# A helical minibinder against an ant adenylate kinase

The binder covers a mostly helical surface of adenylate kinase isoenzyme F38B2.4 from Formicidae. On one side, two of its three helices meet a largely nonpolar patch. On the other, its second and third helices lie along a more polar stretch, with target arginines in between.

Target sequence: MMKTIWVIGGPGCGKGTQCDCMIEKYGFLHLSSGDLLRAEVASGSERGASLQDLMSKGLFVPTDIVLELIKEKMDKAREEGTTKTGFLIDGYPREKDQGILFEQNVCPVDLILFFDVANETLKKRLLGRAAISHRADDNEETIKKRIEIFNAKNNEIVEHYKDKVVRINAEGTVEEIFTVVTKALDALLA

Starting binder: MREYSSEEYELYQKFLKYAVNYVKKNGGNDEDSILEMILVFEQFFDDEEVEVLIKKLKARLKQ

A model of the two together, with the target as the first chain:
């Protein structure tokens, strides 16, 4: 049975690297909301033109468009057998209501991998080597507010879905983190 | 750094132009307006590009 996994974590948490590792080891199809949106714009479709128009006007993409893109890719993958393992959904949900809509309109989630990183570590990662280059002060407040918004939304998701959430301490090396990831995935896929 | 297509870079550049104008219209260096633009942008692009956007946006607002 194909499994559906949501991958969540704050800005700078390193979940992209872990997704790459999961794809290589297990054969998941990675569905990044950003990738899907950019690919749709690049396709030249009428929907892609509408997305470009929204972006060019500083407007948020409606949740239903993001869900349509995700569902279309999942449906096509099931029909064509692109993956036998399942799906890593990355960048969605970003809030509780989006999770509920996904389960109502697409399928139940089987596991939520939460890459848990302390706020100070996220701030350091987003500032990067910029803190060393004296640019940290220019961006620090903006980065802090991004993290606060993520935390507020993520707390709602984690509380609602607590029985499906596996918290992964993402402070360590890629290899240390992936060891914990594989433990959760091996249990899921057993 | 992810490698983006010419169409994706055009999207990025069009958004940056819009974001500069939006923040300037809203008082010139308003952190809330900057944050609003970042939250829209991050739907489409990864954290590395978001940090580049913040840098470029703030640099243009100081001109």
């Amino acid at each position: 049975m194909m499994k559906t996994i949501w991958v969540i974590g704050g800005p700078g948490c390193g979940k992209g690297t872990q997704c790459d590792c999961m794809i290589e080891k297990y054969g998941f199809l990675h569905l990044s909301s950003g990738d899907l949106l950019r690919a749709e714009v690049a396709s030249g479709s009428e929907r892609g033109a509408s997305l470009q128009d929204l972006m060019s006007k500083g407007l948020f993409v409606p949740t239903d468009i993001v869900l349509e893109l995700i569902k279309e890719k999942m449906d096509k993958a099931r029909e064509e057998g692109t993956t036998k393992t399942g799906f890593l959904i990355d960048g969605y949900p970003r809030e509780k209501d989006q999770g509920i809509l996904f389960e109502q309109n697409v399928c139940p989630v089987d596991l939520i991998l939460f890459f848990d990183v302390a706020n100070e570590t996220l701030k350091k990662r987003l500032l990067g080597r910029a803190a060393i280059s004296h640019r940290a002060d220019d961006n620090e407040e903006t980065i802090k507010k991004r993290i606060e918004i993520f935390n507020a939304k993520n707390n709602e998701i984690v509380e609602h879905y607590k029985d499906k959430v596996v918290r992964i301490n993402a402070e360590g090396t890629v290899e240390e983190i992936f060891t914990v990831v594989t433990k959760a995935l091996d249990a899921l896929l057993a | 750094m992810r490698e983006y297509s010419s169409e994706e870079y055009e999207l990025y550049q069009k958004f940056l132009k819009y974001a500069v104008n939006y923040v300037k219209k809203n008082g010139g260096n308003d952190e809330d307006s900057i944050l609003e633009m970042i939250l829209v942008f991050e739907q489409f692009f990864d954290d590395e590009e978001v940090e580049v956007l913040i840098k470029k946006l703030k640099a243009r607002l100081k001109q």

Nothing here is measured: the structures are predictions, and each mutant's effect is inferred from its modelled interface.

## The face around Met55 and Phe60

We begin with E8I/Q43Y/K58S. The binder's Glu8 forms a salt bridge with target Arg38, Gln43 lies on target Phe60 and hydrogen-bonds to the Val61 backbone, and Lys58 bonds to target Asp138 and Thr142. Computed binding drops sharply. Ile8 touches the target's Arg38 and Val41, Tyr43 reaches its Arg94 and Gln98, and Ser58 bonds to its Asn139. These contacts apparently cannot replace the lost polar ones.

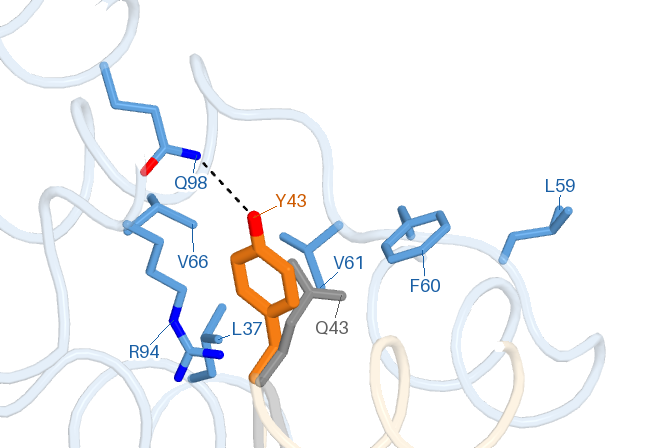
Q43Y near target Phe60, Val61, Arg94 and Gln98, with the old side chain gray, the new one orange and target residues blue. In every panel, a dashed line is a polar contact in that particular model; the discussion ignores those that don't recur across predictions.

L11D/F15I/L39V changes Leu11, which rests on the target's Val41, Gln52 and Met55; Phe15, also on Met55; and Leu39, on target Phe60 and Ile149. Computed binding falls far, and the mutant has no reliable placement. A carboxylate in a greasy patch, along with two smaller side chains, probably undermines the packing.

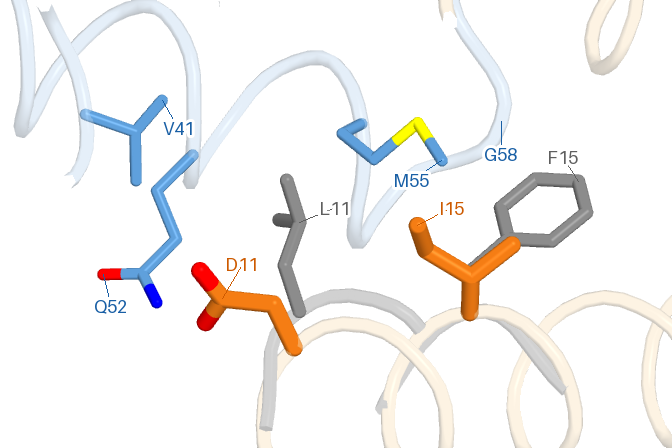
L11D and F15I, overlaid on the earlier pose, near target Val41, Gln52 and Met55.

In Y22W/V40I/I54E, Tyr22 starts without steady target contact, Val40 sits on the target loop from Gly58 to Phe60, and Ile54 touches target Asn139. Computed binding goes up, and this becomes the running best. Trp22 lies on the target's Lys57 and Gly58, bonding to the Lys57 backbone. Ile40 extends to target Met55, and Glu54 hydrogen-bonds to target Thr142. Larger hydrophobic groups plausibly suit one side and a polar group the other, though the credit cannot be divided.

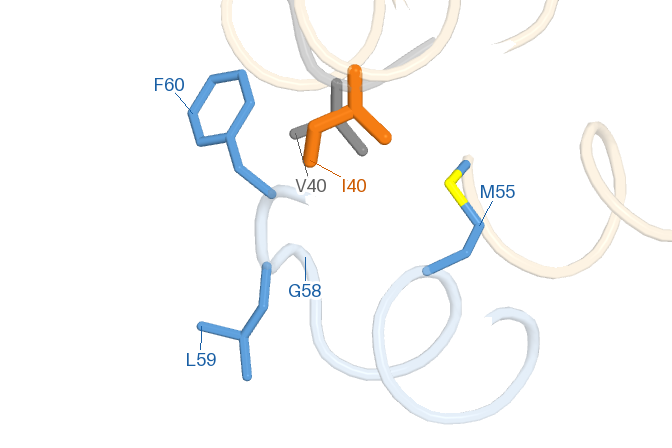
V40I beside target Met55, Gly58, Leu59 and Phe60.

From this design comes L11P/A19D/E48V. Leu11 now touches target Arg38 and Val41, Ala19 grazes target Met55, and Glu48 leans on target Arg129. There is a steep fall in computed binding, with no dependable pose. Proline may disrupt helix 1, and Asp19 would put a charge near the nonpolar patch.

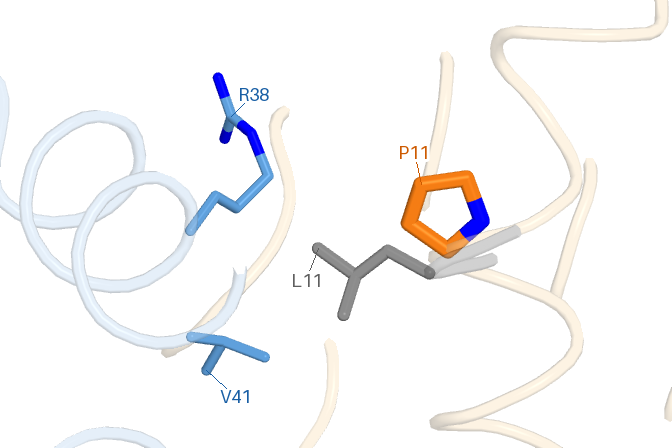
L11P, overlaid on the earlier pose, beside target Arg38 and Val41.

## The turn after helix 2 and its surroundings

F45D/D47F/E54N replaces Phe45, which lies on target Arg38, and Glu54, the partner of target Thr142. It also replaces Asp47, which bonds to the target's Gly12 backbone and pairs with its Arg129 and Arg146. Computed binding goes far down, leaving the orientation uncertain. Exchanging aromatic and acidic character across this turn likely costs both packing and charge pairing.

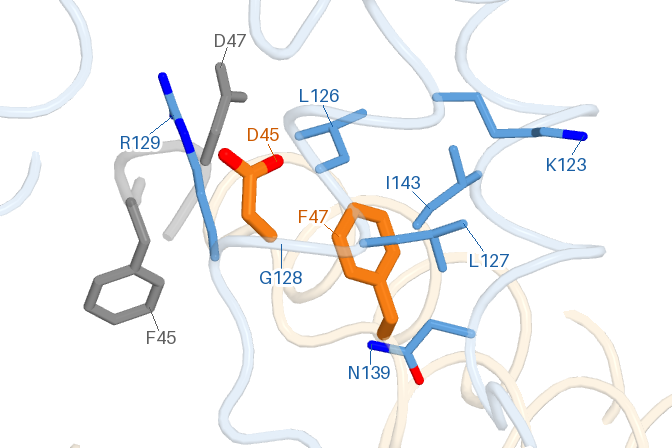
D47F and F45D, overlaid on the earlier pose, with target Leu126, Arg129 and Ile143.

Next is K14L/Y18R/F44P. Lys14 and Tyr18 hydrogen-bond to target Gln52, and Tyr18 also covers target Met55 and Ser56. Phe44 sits against target Leu37 and Val61, its backbone bonded to Arg38. The loss in computed binding is large, and no pose is trustworthy. Proline is a natural suspect, since it removes the ring and constrains the backbone, but it is not tested alone.

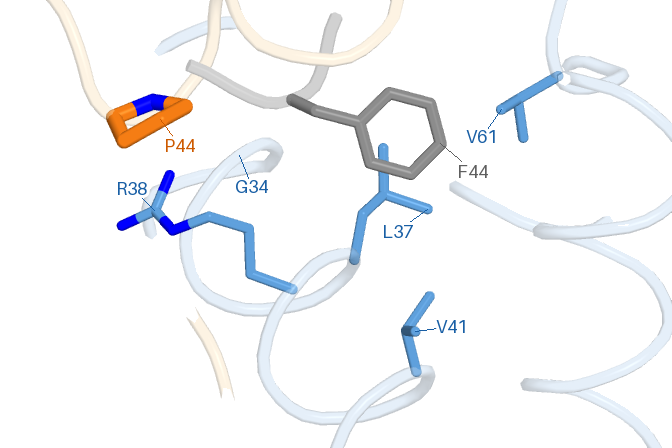
F44P, overlaid on the earlier pose, near target Leu37, Arg38 and Val61.

F15M/I38Q/K55E alters Phe15, Ile38 and Lys55, which touch the target's Met55, Arg146 and Ala130, respectively. Computed binding holds about level, and the running best stays. Met15 and Gln38 keep the same partners, while Glu55 has no steady one. Methionine seems an adequate nonpolar substitute at 15.

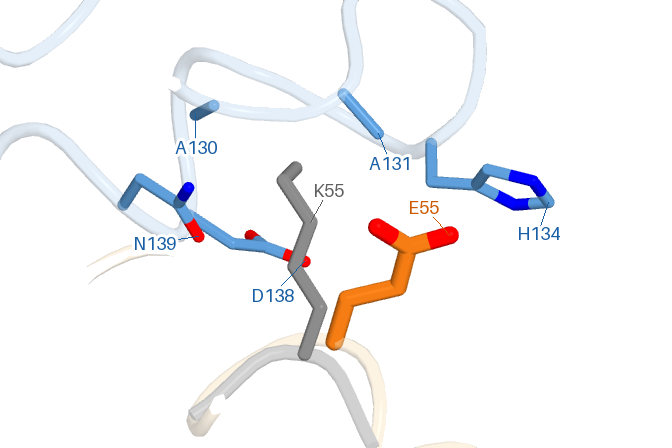
K55E near target Ala130, His134 and Asn139.

With F15Y/D32N/F45Q, the residues replaced are Phe15 on target Met55, Asp32 at the fringe of target Lys145, and Phe45 on target Arg38. Computed binding plunges, and the model cannot settle on a placement. Both phenylalanine sites become more polar, which may be costly where side chains are partly buried.

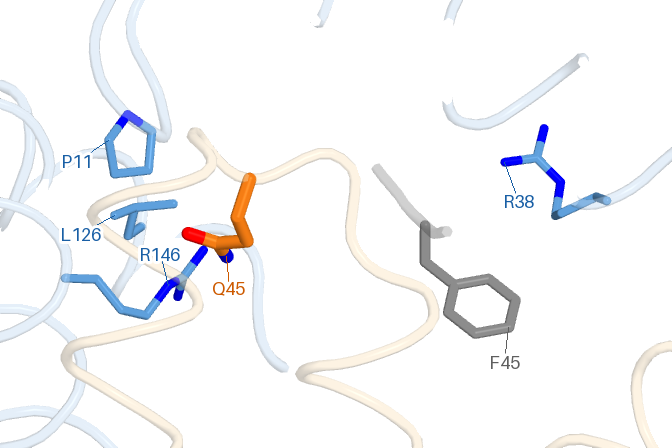
F45Q, overlaid on the earlier pose, with target Pro11, Arg38 and Arg146.

## The Phe60 and Asn139 flanks

F15W/L39G/E54K again changes Phe15, together with Leu39 on target Phe60 and Ile149, and Glu54 on target Asn139 and Thr142. Down goes computed binding, by a wide margin and without a credible pose. Glycine would leave a gap and loosen helix 2, though the bulky indole or the reversed charge could also contribute.

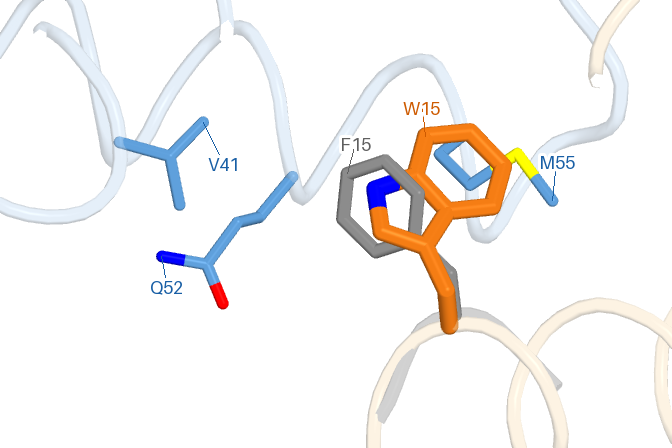
F15W, overlaid on the earlier pose, near target Val41, Gln52 and Met55.

Q43N/E51D/E54I involves Gln43, bonded to the target's Val61 backbone; Glu51, bonded to target Asn139 and paired with Arg146; and Glu54, bonded to target Thr142. Computed binding is much lower, and the binder's position is unresolved. Asn43 and Asp51 keep their chemistry but lose a methylene, so reach may matter. Ile54 simply restores the starting residue.

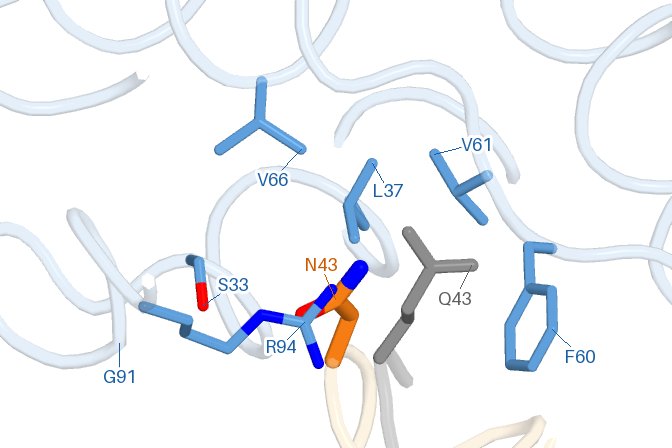
Q43N near target Phe60, Val61 and Arg94.

D32A/F41W/E54F removes Asp32's marginal contact with target Lys145, and changes Phe41 on target Met55 and Glu54 on target Asn139 and Thr142. Computed binding declines. Neither Ala32 nor Trp41 touches the target steadily, and Phe54 keeps its neighbours but cannot hydrogen-bond. The binder's Asp47 also loses target Arg129. The larger rings seem to add nothing that offsets these losses.

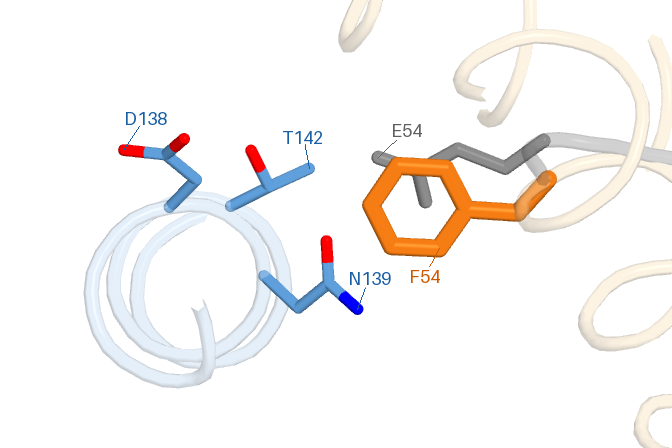
E54F beside target Asp138, Asn139 and Thr142.

W22R/D47F/E51G replaces Trp22, on target Lys57 and Gly58, and both Asp47 and Glu51, which pair with target Arg146. Computed binding goes down here too. Arg22 and Gly51 scarcely reach the target, and Phe47 retains only target Pro11. Lost salt bridges and lost indole packing are likely causes. Since a pose survives, D47F alone probably does not explain the earlier collapse of F45D/D47F/E54N.

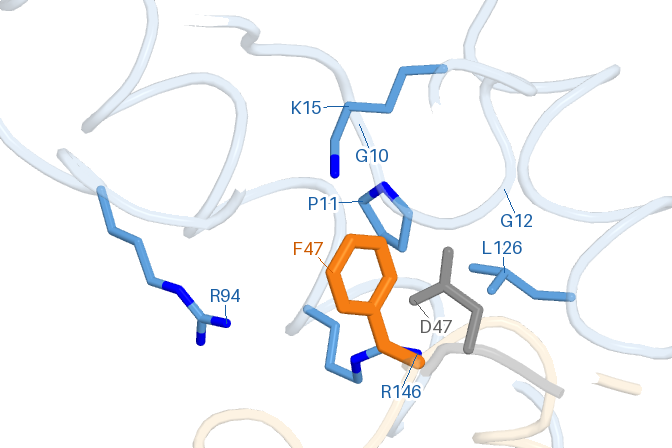
D47F near target Pro11, Gly12, Leu126 and Arg146.

## The rim and the central arginines

In D32W/Q43Y/E54N, the old residues are Asp32 just touching target Lys145, Gln43 on target Phe60 and Val61, and Glu54 on target Thr142. Computed binding sinks a long way, with no convincing arrangement of the chains. Every mutant that changes Gln43 fares badly, suggesting that its length and amide suit the site, although other replacements always accompany it.

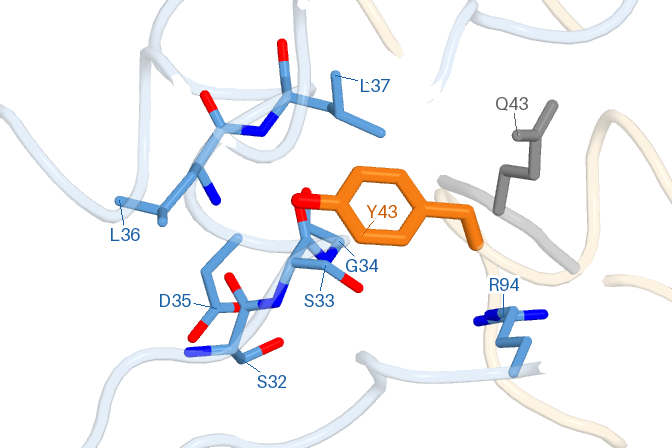
Q43Y, overlaid on the earlier pose, near target Ser33, Leu37 and Arg94.

Y18I/E36R/I38V changes Tyr18, which bonds to target Gln52 and covers Met55 and Ser56; Glu36, on target Phe60; and Ile38, on target Arg146. Computed binding rises, making this the running best. Ile18 keeps the target's Met55 and Ser56, and Val38 keeps its Arg146. Arg36 stays on target Phe60 and adds a hydrogen bond to the Gly58 backbone, while the binder's Phe15 gains target Val41. A long donor beside an exposed loop carbonyl may help, as may closer seating of helix 1.

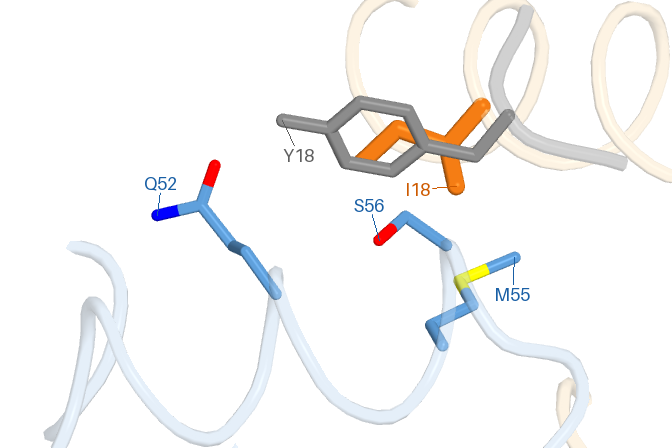
Y18I beside target Gln52, Met55 and Ser56.

E42D/F45Y/K55I builds on that design. Glu42 pairs with target Arg146 and bonds through its backbone to Arg94, Phe45 lies on target Arg38, and Lys55 touches target Asn139. Computed binding barely moves, so the mutant is not kept. Asp42 forms salt bridges with both target Arg94 and Arg146, Tyr45 stays on Arg38, and Ile55 meets target Ala130, Ser133 and Arg135. Contacts lost by the binder's Lys14, Val38 and Phe41 may cancel the gains.

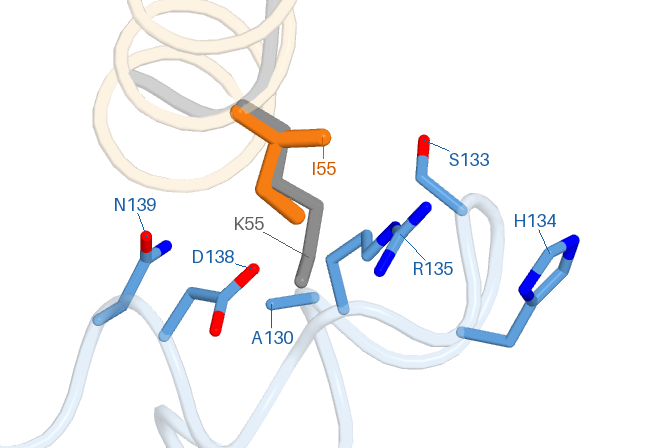
K55I near target Ala130, Ser133, Arg135 and Asn139.

K24R/F45Y/L53F combines the change at Phe45, on target Arg38, with two at positions lacking steady target contact. Computed binding is essentially unchanged, as is the running best. Arg24 remains clear of the target, Phe53 only brushes target Met55, and Tyr45 keeps Arg38. With aspartate and glutamine both appearing in poor mutants, the ring seems to be what counts at 45.

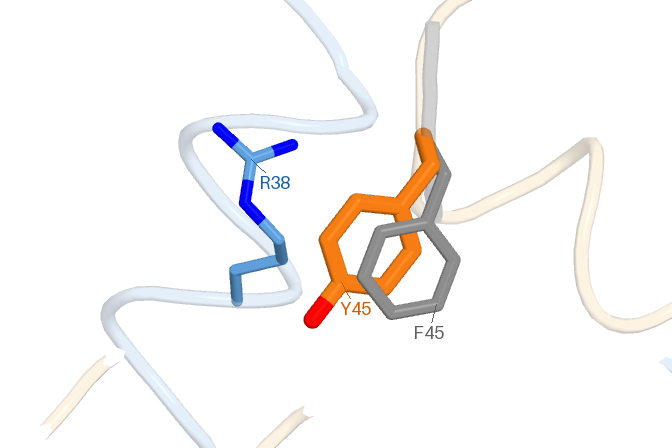
F45Y beside target Arg38.

E42D/K55I/A59E revisits Glu42, on target Arg94 and Arg146, and Lys55, on target Asn139, and adds Ala59, which has no steady partner. Computed binding stays about where it was. Asp42 again pairs with both arginines, Ile55 touches target Ala130, and Glu59 forms a salt bridge with target Arg135. That exposed pair may be worth little, especially as the binder's Lys62 now sits near the same positive charge.

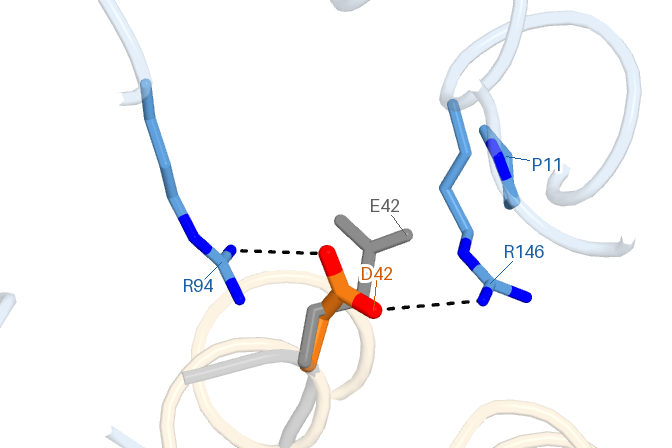
E42D with target Pro11, Arg94 and Arg146.

## What the target wants

The best design overall carries Y22W/V40I/I54E and Y18I/E36R/I38V. Its computed binding is far above the start's, and its interface is confidently predicted.

Final binder: MREYSSEEYELYQKFLKIAVNWVKKNGGNDEDSILRMVLIFEQFFDDEEVEVLEKKLKARLKQ

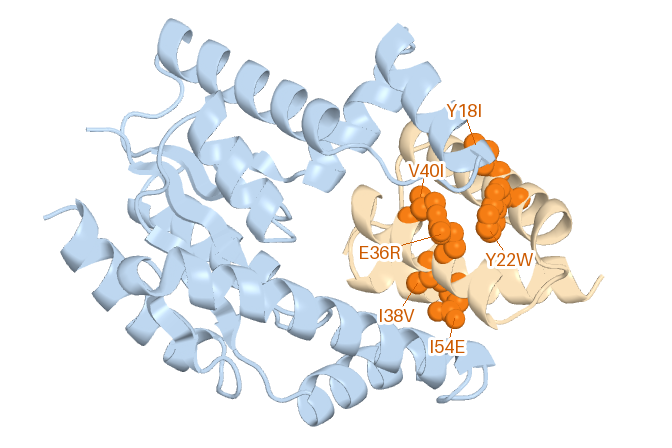
The whole final complex, with the target pale blue, the binder pale orange and side chains that differ from the start as orange spheres.

Because replacements always come in groups, preferences at single positions remain inferences. The predictions favor nonpolar binder residues over the target's Val41, Met55 and Phe60 face: Leu11, Phe or Met at 15, Ile18, Leu39, Ile40 and Phe41. They also favor Phe44 and either Phe or Tyr at 45 beside target Arg38. The binder's Trp22, Arg36 and Gln43 combine packing with hydrogen bonds to the backbone of the target's Lys57–Val61 loop.

Around target Arg146, the predictions favor acids: Glu or Asp at binder position 42, Asp47 and Glu51, with Glu54 reaching target Thr142. Binder positions 38 and 55 appear more forgiving.

They argue against proline or glycine in the contacting helices, new acids on the nonpolar face, losing the ring at 45, changing Gln43, and shortening or removing Glu51. Extra contacts at the far end of helix 3 bring no evident predicted gain.